# Reading a Lysine-Rich Groove: Edits to a Minibinder for YbeY

How does a small protein hold a surface that is greasy at one end and crowded with lysines at the other? That is the problem posed by this site on the endoribonuclease YbeY from Bdellovibrionales bacterium, a member of a bacterial enzyme family involved in ribosomal RNA processing. Everything below, structures and changes in binding alike, is predicted by computation, not measured.

Target sequence: MKIEFINNSSVSIPKKYLQQSLKIFLKLLVKKRKDIDFKNLELSLVFLDPLAAKKINKKYRNKNYATDVLSFTSMPPALGELIMCPQVLKEQAKEQKHSFRTEVLYMTIHGILHLLGYEHENDAQKAKEMLSLQEELFTKTLQKLVFLK

Starting binder, 94 residues: LSKLVRRALDKLDRIVPVKNIKSALLELVIPPSVTDQAVKDAADIVAKYFENGGDYGLVVVTDADLDGENFLAIFAEKKDGEAVTVREAGKVND

The two are predicted to dock like this:
């Protein structure tokens, strides 16, 4: 999978961390979804400031606030686009008691699963399945990163 | 800082014995005011806890935007493959 990073926000984005962690995540995801050919898929990660994110949320979701992540599906070879607001993610990271870079990774994994057709709003069983898979992949991804100096 | 680590490890121990942990990442998020000695003391507690367990890593992230708080998140994998997460917060200089 080819991943493009586009930072149009005022916040520094942990690109190298995300490149490393998402490489590990995708190796784990391939093992879970052998039915999907990830080789030729393309993904864009777009980071926007709150005002720009609010405009997109209003235009496409009819909502007047910045949200943490918006996902937009595309025709192959594009998997789609994730639009994230780093300022919202910084607040969420503090609520979750972990680092900003960890929150960005978590929300990126969440968004990728949405683009693959997982959902958590329409069916309690599907929601449980998605959350379980998301937590497993997130935790295993973190554990495979280099820990010790 | 050491009290935060002990609380988080106590929570983890109630959920899963250390011998049943395959691997763990501990993420410690601290303000710049936390001393190197405080971090070393916390790291020593973690090392002792995992001496008879699986692999672990401790990552220290300094966040200038924290205001007197510190966080510890533990992302553990059990030997059976199940994920376990523990999250704790504390105050610096309390």
């Amino acid at each position: 999978m080819k991943i493009e990073f586009i930072n149009n926000s005022s916040v520094s984005i942990p690109k190298k961390y995300l490149q490393q962690s998402l490489k590990i995540f995708l190796k784990l995801l391939v093992k879970k979804r052998k039915d999907i050919d990830f080789k030729n898929l393309e993904l864009s990660l777009v980071f926007l400031d709150p005002l720009a994110a609010k405009k997109i949320n209003k235009k496409y979701r009819n909502k007047n606030y910045a949200t943490d992540v918006l996902s937009f599906t595309s025709m192959p070879p594009a998997l789609g686009e994730l639009i994230m607001c780093p300022q919202v993610l910084k607040e969420q990271a503090k609520e979750q008691k972990h680092s900003f870079r960890t929150e960005v990774l978590y929300m990126t994994i969440h968004g990728i699963l949405h683009l693959l057709g997982y959902e958590h709003e329409n069916d309690a069983q599907k929601a449980k399945e998605m959350l379980s898979l998301q937590e497993e992949l997130f935790t295993k991804t973190l554990q495979k990163l280099v820990f010790l100096k | 800082l050491s009290k935060l680590v002990r609380r988080a490890l106590d929570k983890l121990d109630r959920i899963v014995p250390v011998k049943n942990i395959k691997s763990a990442l501990l993420e410690l998020v601290i303000p710049p005011s936390v001393t190197d000695q405080a971090v070393k003391d916390a790291a020593d507690i973690v090392a002792k806890y995992f001496e008879n367990g699986g692999d672990y890593g401790l990552v220290v992230v300094t966040d200038a935007d924290l205001d007197g708080e510190n966080f510890l998140a533990i992302f553990a994998e059990k030997k059976d493959g199940e994920a376990v997460t523990v999250r704790e917060a504390g105050k610096v200089n309390d």

On the target, Phe138, Leu142 and Val146 offer nonpolar surface. Lys90, Lys94 and Lys97 bring positive charge, and Ser99 and Thr102 offer hydrogen-bonding groups. The binder meets them mostly with strands. In the starting model, its Leu25 and Phe75 lie against the greasy end, Glu27 bonds with Ser99 and Thr102, Asp65 forms a salt bridge with Lys90, and Arg87 reaches Gln96 and His98. This is the first working design. Each variant is compared with the working design of its moment, and replaces it only if predicted to bind better.

## Glutamate 88 to aspartate

Binder Glu88, on strand 4, only grazes target Lys97. The edit keeps the negative charge and shortens the side chain. True or false: with glutamate 88 to aspartate, the binder no longer binds the target as well as the working design.

Result: False; it is predicted to bind about as well. The working design stays. Asp88 still only grazes Lys97. Since the charge is kept and the contact was slight to begin with, little was probably at stake.

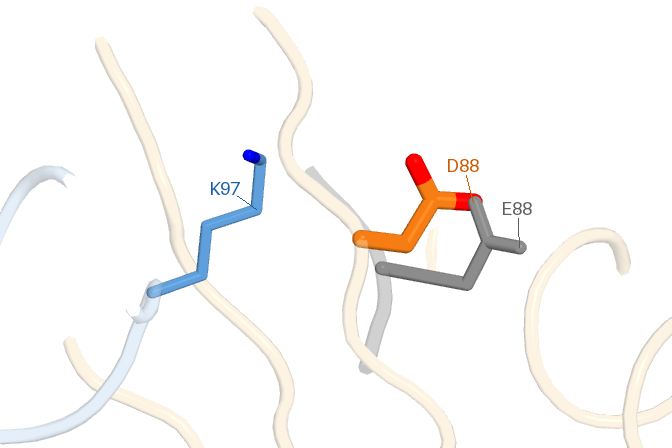
Close-up of glutamate 88 to aspartate, with the old side chain in gray, the new one in orange and target Lys97 in blue. Only one of the repeated predictions is pictured each time, with dashes for its possible hydrogen bonds; the text goes by what most predictions agree on, which may be fewer bonds.

## Glutamate 27 to asparagine

Binder Glu27, on strand 1, uses its side chain to hydrogen-bond with the backbone of target Ser99 and with the side chains of Ser99 and Thr102. It also rests against Ser99. Asparagine is polar too, but shorter and uncharged. How does this edit alter the way the binder recognises the target?

Result: Predicted recognition worsens, by a large margin, and the edit is dropped. The model gives no dependable placement for the variant, so there are no new contacts to read. One inference is that polarity alone is not enough here, and that the carboxylate matters.

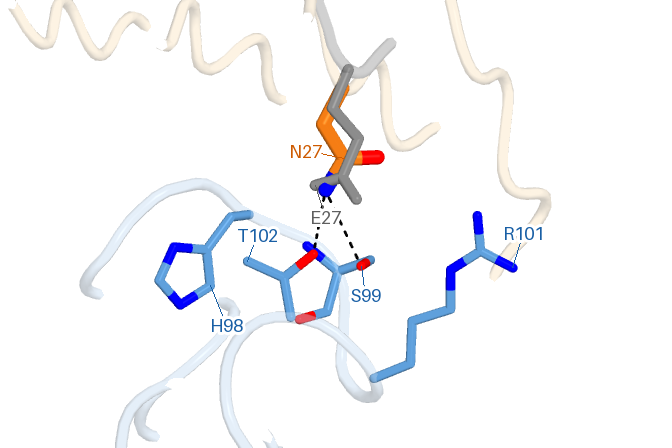
Close-up of glutamate 27 to asparagine, with target His98, Ser99, Arg101 and Thr102.

## Arginine 87 to glutamate

Binder Arg87, on strand 4, hydrogen-bonds to the backbone of target Gln96 and to His98, and lies along Lys97. The edit reverses its charge. Following arginine 87 to glutamate, how does the binder compare with the working design in its binding to the target?

Result: It is predicted to bind worse, so Arg87 stays. Glu87 still lies against Lys97, where opposite charges might be expected to help, but both hydrogen bonds are gone. Their loss is the likely reason.

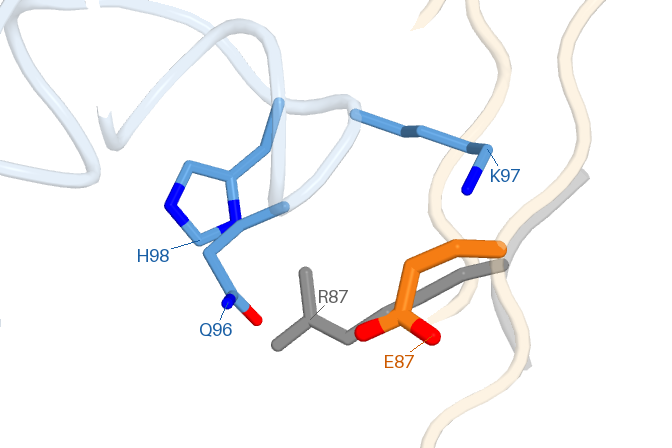
Close-up of arginine 87 to glutamate, with target Gln96, Lys97 and His98.

## Glutamate 27 to aspartate, with alanine 73 to lysine

Two edits come together. Glu27 has the Ser99 and Thr102 bonds already described; binder Ala73, on strand 3, makes only slight contact with target Lys97 and His98. True or false: relative to the working design, this pair would favor binding to the target.

Result: False; it is predicted to disfavor binding, and neither edit is kept. Asp27 keeps the hydrogen bonds but loses its close contact with Ser99. Lys73 gains a hydrogen bond and contact with His98. Elsewhere, Arg87 loses its bond to the Gln96 backbone, Ala83 its contact with Thr139, and Asp65 a backbone bond to Lys94. These losses may outweigh the gain, but the pair cannot tell us which edit is responsible.

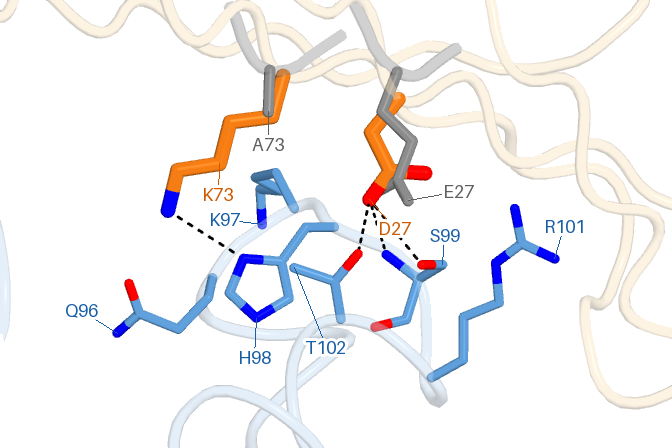
Close-up of glutamate 27 to aspartate and alanine 73 to lysine, with target Gln96, Lys97, His98, Ser99, Arg101 and Thr102.

## Glutamate 27 to phenylalanine

Glu27 still bonds with Ser99 and Thr102. Now a bulky aromatic ring takes its place. True or false: with glutamate 27 to phenylalanine, the binder no longer binds the target as well as the working design.

Result: True; it is predicted to bind far less well, and Glu27 stays. Again no reliable pose emerges. Phenylalanine's side chain cannot hydrogen-bond, which probably leaves the polar groups of Ser99 and Thr102 unsatisfied.

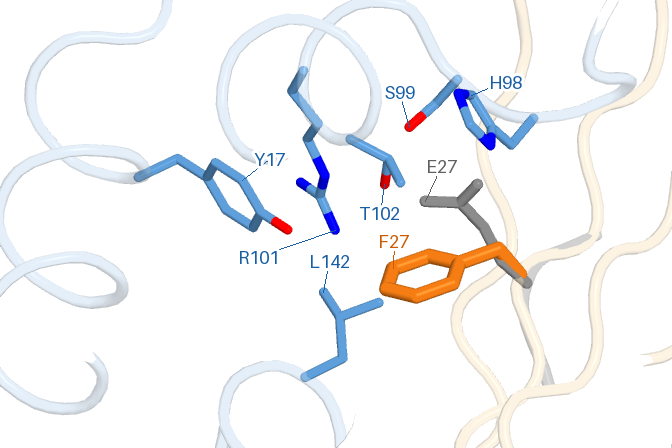
Close-up of glutamate 27 to phenylalanine, the variant laid onto the earlier design's pose, with target Tyr17, His98, Ser99, Arg101, Thr102 and Leu142.

## Glutamate 77 to isoleucine

Binder Glu77, on strand 3, has only light contact with target Lys140 and Gln143. The edit trades a charged side chain for a branched, nonpolar one. How does it alter the way the binder recognises the target?

Result: Predicted recognition improves, by a large margin, and Ile77 enters the working design. It now sits against Thr139. Nearby, Val59 gains contact with Val146 and Arg87 with Gln96, while Asp65 loses its backbone bond to Lys94. A nonpolar side chain of this size probably suits the spot better than a charged one.

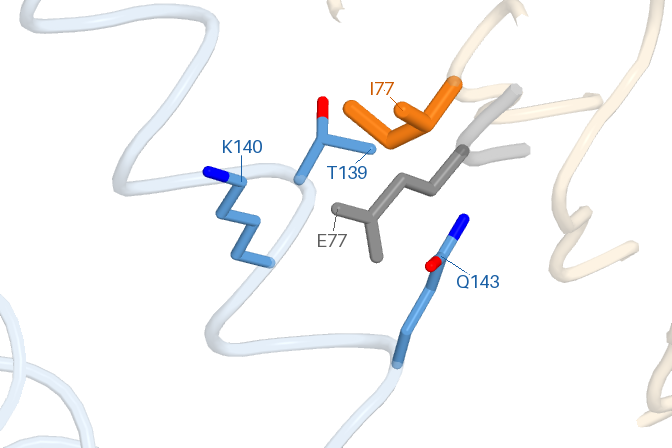
Close-up of glutamate 77 to isoleucine, with target Thr139, Lys140 and Gln143.

## Leucine 25 to methionine, with glutamate 27 to alanine

Binder Leu25, on strand 1, is buried against target Leu142 and Val146, two residues along from Glu27 and its hydrogen bonds. Following both edits, how does the binder compare with the working design in its binding to the target?

Result: It is predicted to bind far worse, and both edits are dropped. Neither new side chain can be placed with confidence. Alanine cannot make Glu27's hydrogen bonds, a plausible cause, but the share owed to methionine stays unknown.

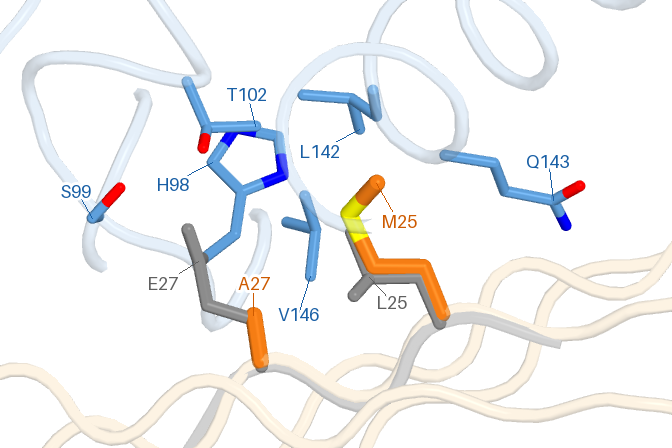
Close-up of leucine 25 to methionine and glutamate 27 to alanine, the variant laid onto the earlier design's pose, with target His98, Ser99, Thr102, Leu142, Gln143 and Val146.

## Isoleucine 77 to asparagine, with glutamate 88 to arginine

Ile77 rests on target Thr139, and Glu88 skims Lys97. One edit restores polarity at 77; the other reverses the charge at 88. True or false: relative to the working design, the pair would favor binding to the target.

Result: False; it is predicted to disfavor binding strongly, and the working design stands. Asn77 gains a hydrogen bond to Gln143 but gives up Thr139, and Val59 loses Val146. Arg88 still merely skims Lys97. Lost nonpolar contact may explain the drop, though the two edits are not separated.

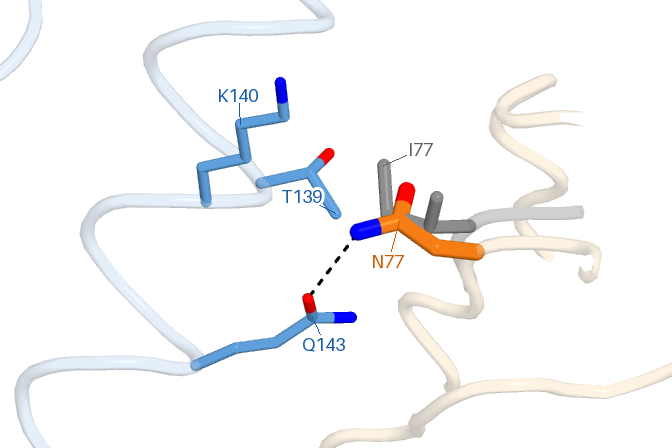
Close-up of isoleucine 77 to asparagine, with target Thr139, Lys140 and Gln143.

## Alanine 73 to glutamate

Ala73 lies lightly near target Lys97 and His98. Would an acid beside a lysine help? True or false: with alanine 73 to glutamate, the binder no longer binds the target as well as the working design.

Result: True; it is predicted to bind far less well, and Ala73 stays. There is no trustworthy pose, so the contacts do not explain the result. Perhaps the larger side chain fits poorly, whatever its charge.

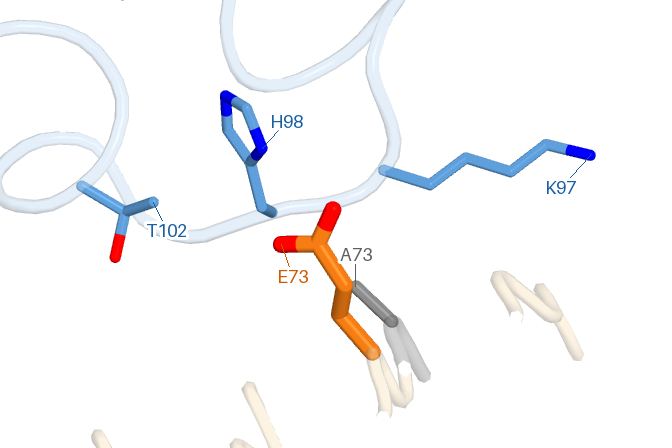
Close-up of alanine 73 to glutamate, with target Lys97, His98 and Thr102.

## Isoleucine 77 to phenylalanine

Ile77 touches target Thr139. Phenylalanine is also nonpolar, but larger. How does the edit alter the way the binder recognises the target?

Result: Predicted recognition worsens greatly, and Ile77 stays. Phe77 actually touches more of the target: Thr139, Leu142 and Gln143. Yet Ser23 and Phe75 lose their backbone hydrogen bonds to Gln143, and Val59 leaves Val146. The ring is probably too large to fit without disturbing its neighbors.

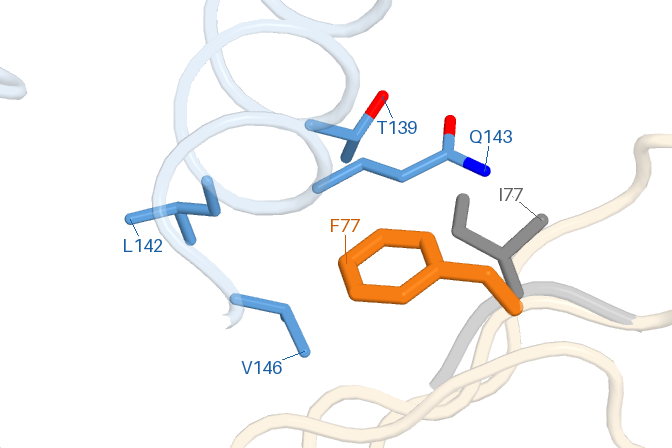
Close-up of isoleucine 77 to phenylalanine, the old binder laid onto the new pose, with target Thr139, Leu142, Gln143 and Val146.

## Aspartate 55 to lysine

Binder Asp55, on strand 2, has no steady contact with the target. The edit swaps a short acid for a long base. Following aspartate 55 to lysine, how does the binder compare with the working design in its binding to the target?

Result: It is predicted to bind better, and Lys55 is carried forward. It now lies against target Phe147. The likely reason is reach: lysine's long hydrocarbon stem can cover a nonpolar ring.

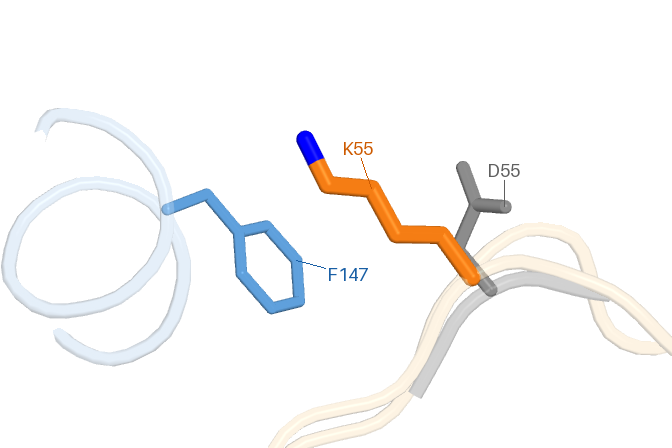
Close-up of aspartate 55 to lysine, with target Phe147.

## Alanine 89 to leucine

Binder Ala89, on strand 4, sits against target Lys97. Leucine offers more nonpolar surface. True or false: relative to the working design, alanine 89 to leucine would favor binding to the target.

Result: False; binding is predicted to be about unaffected, and Ala89 stays. Leu89 meets the same lysine, so the added bulk seems to find no new partner.

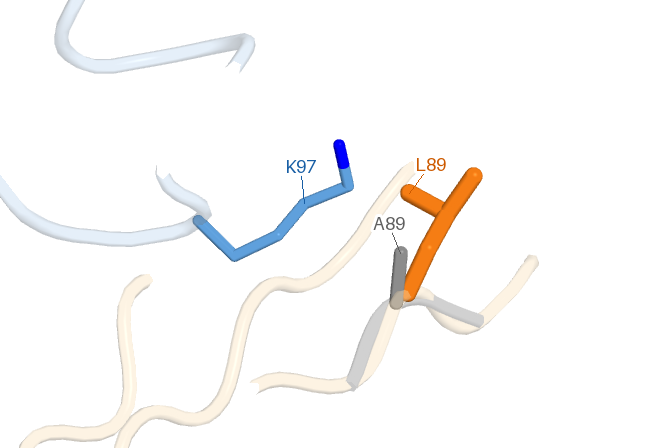
Close-up of alanine 89 to leucine, with target Lys97.

## Leucine 1 to methionine, with alanine 83 to valine

Binder Leu1 has no steady contact with the target. Ala83, on strand 4, lightly touches Glu135 and Thr139. True or false: with both edits, the binder no longer binds the target as well as the working design.

Result: False; it is predicted to bind better, and both edits are kept. Val83 settles against Thr139, while Met1 still touches nothing steadily. Tyr56 gains contact with Lys149, and Ile77 with Lys140 and Gln143. Valine's extra nonpolar surface is the likelier source, but the edits were not tried apart.

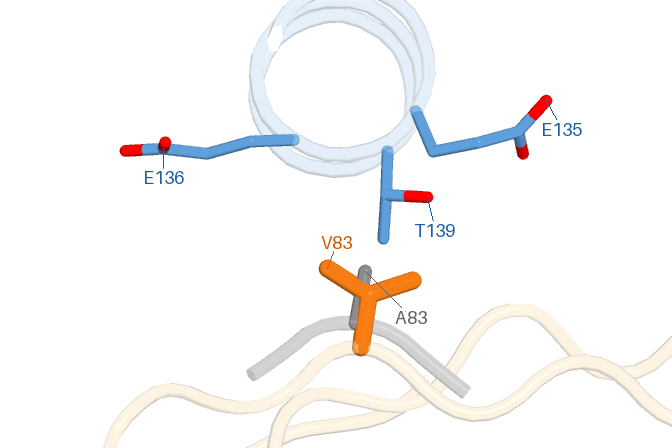
Close-up of alanine 83 to valine, with target Glu135, Glu136 and Thr139.

## Glutamate 27 to isoleucine

Glu27 keeps its hydrogen bonds to Ser99 and Thr102. Isoleucine served at 77; what of it here? How does glutamate 27 to isoleucine alter the way the binder recognises the target?

Result: Predicted recognition worsens greatly, and Glu27 stays. No pose can be relied on. As with phenylalanine, the side chain cannot hydrogen-bond, which probably costs dearly beside Ser99 and Thr102.

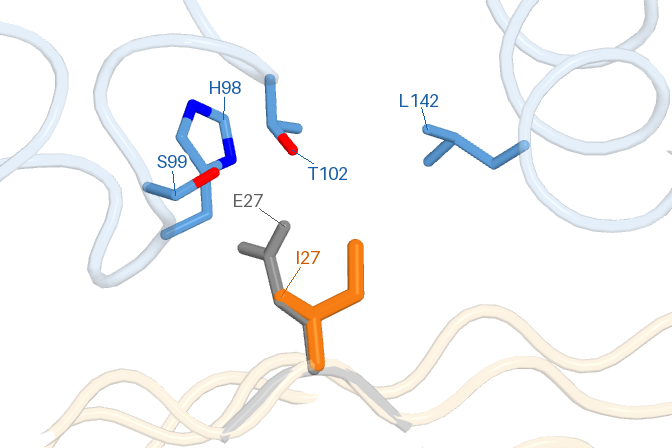
Close-up of glutamate 27 to isoleucine, the variant laid onto the earlier design's pose, with target His98, Ser99, Thr102 and Leu142.

## Arginine 87 to histidine

Arg87 bonds to the Gln96 backbone and to His98, and lies against Gln96 and Lys97. Following arginine 87 to histidine, how does the binder compare with the working design in its binding to the target?

Result: It is predicted to bind comparably, so the working design keeps Arg87. His87 retains the bond to the Gln96 backbone and touches Lys97 and His98. Keeping that bond, which glutamate lost, may be why histidine is tolerated.

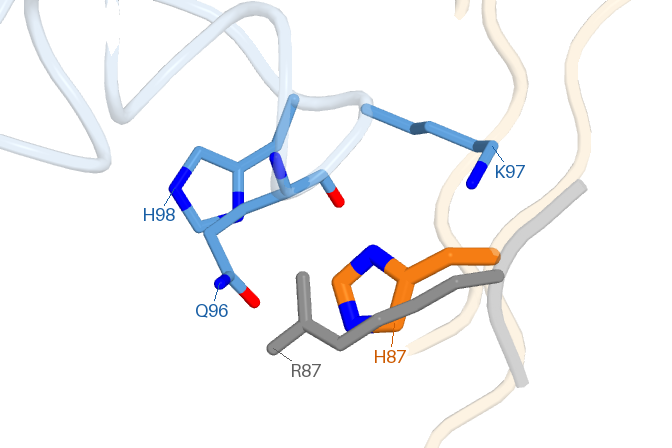
Close-up of arginine 87 to histidine, with target Gln96, Lys97 and His98.

## Lysine 55 to tyrosine, with leucine 72 to arginine

Lys55 now lies along target Leu148 and Lys149; binder Leu72, on strand 3, makes faint contact with Lys97. True or false: relative to the working design, the pair would favor binding to the target.

Result: False; it is predicted to disfavor binding strongly, and neither edit is kept. Neither side chain is placed confidently. Arginine near Lys97 may add charge repulsion, but the blame cannot be divided.

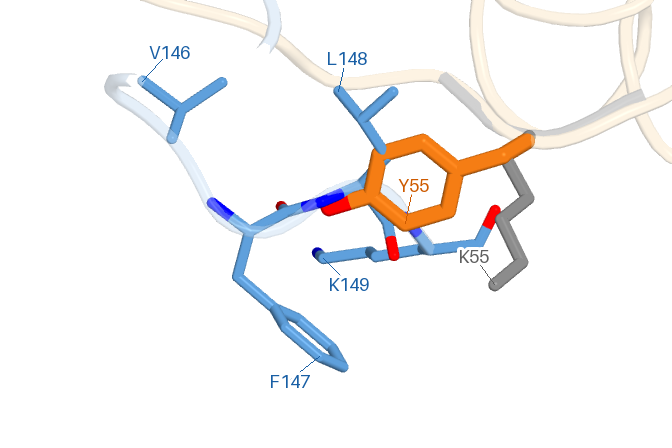
Close-up of lysine 55 to tyrosine, the variant laid onto the earlier design's pose, with target Val146, Phe147, Leu148 and Lys149.

## Valine 61 to methionine, with alanine 89 to valine

Binder Val61, on strand 2, rests on target Ser99, and Ala89 on Lys97. True or false: with both edits, the binder no longer binds the target as well as the working design.

Result: True; it is predicted to bind less well, and both edits are dropped. Met61 adds contact with Arg101, and Val89 still meets Lys97. However, Tyr56 loses its backbone pairing with Lys149, and Lys55 shifts from Leu148 and Lys149 to Phe147. That disturbance may explain the loss, though not which edit causes it.

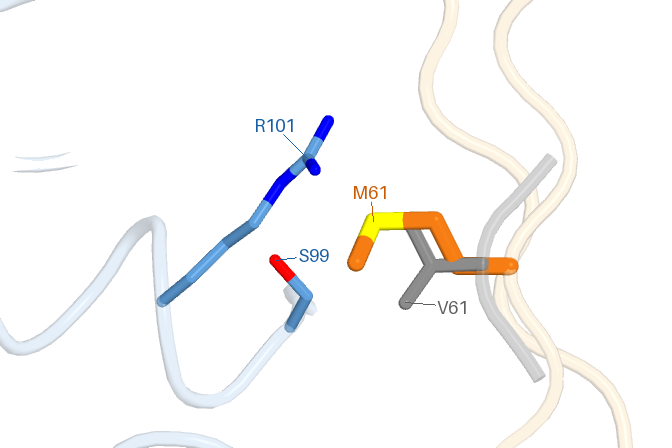
Close-up of valine 61 to methionine, with target Ser99 and Arg101.

## The design that stands

The best design carries Met1, Lys55, Ile77 and Val83, and is predicted to bind far better than the starting binder.

Final binder: MSKLVRRALDKLDRIVPVKNIKSALLELVIPPSVTDQAVKDAADIVAKYFENGGKYGLVVVTDADLDGENFLAIFAIKKDGEVVTVREAGKVND

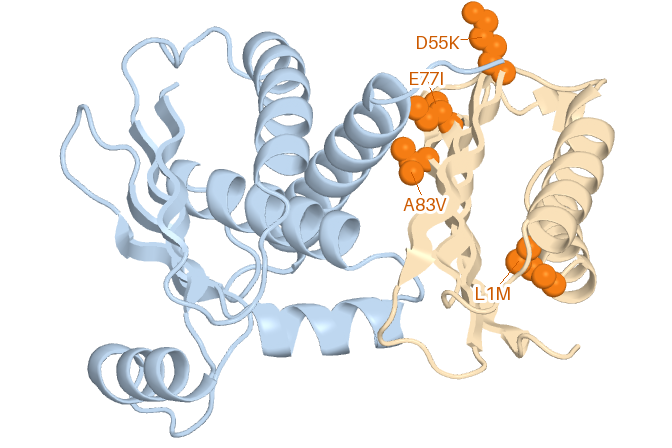
The whole final complex, with the target in pale blue, the binder in pale orange and the side chains that differ from the start as orange spheres.

## What this target wants from a binder

Near Ser99 and Thr102, the predictions favor an acid at binder position 27, with glutamate the best choice tried. Asparagine, phenylalanine and isoleucine each fare far worse there, and aspartate was tested only alongside another edit. At 87, they favor a side chain that can bond to the Gln96 backbone: arginine or histidine, not glutamate.

Around Thr139, they favor nonpolar side chains of moderate size. Isoleucine suits 77 better than glutamate or phenylalanine, and probably better than asparagine; valine at 83 looks helpful, though it arrived with Met1. By the target's tail, lysine at 55 improves on aspartate, while tyrosine remains unresolved.

Leu25 and Phe75 cover the greasy end, and Asp65 answers Lys90; these contacts are worth keeping, though no edit tests them alone. What should be avoided? Greasy side chains facing Ser99, an oversized ring at 77, and glutamate at 73, where lysine also came with a loss, in a pair. More contact is not always better: a new touch helps little if it costs the hydrogen bonds next door.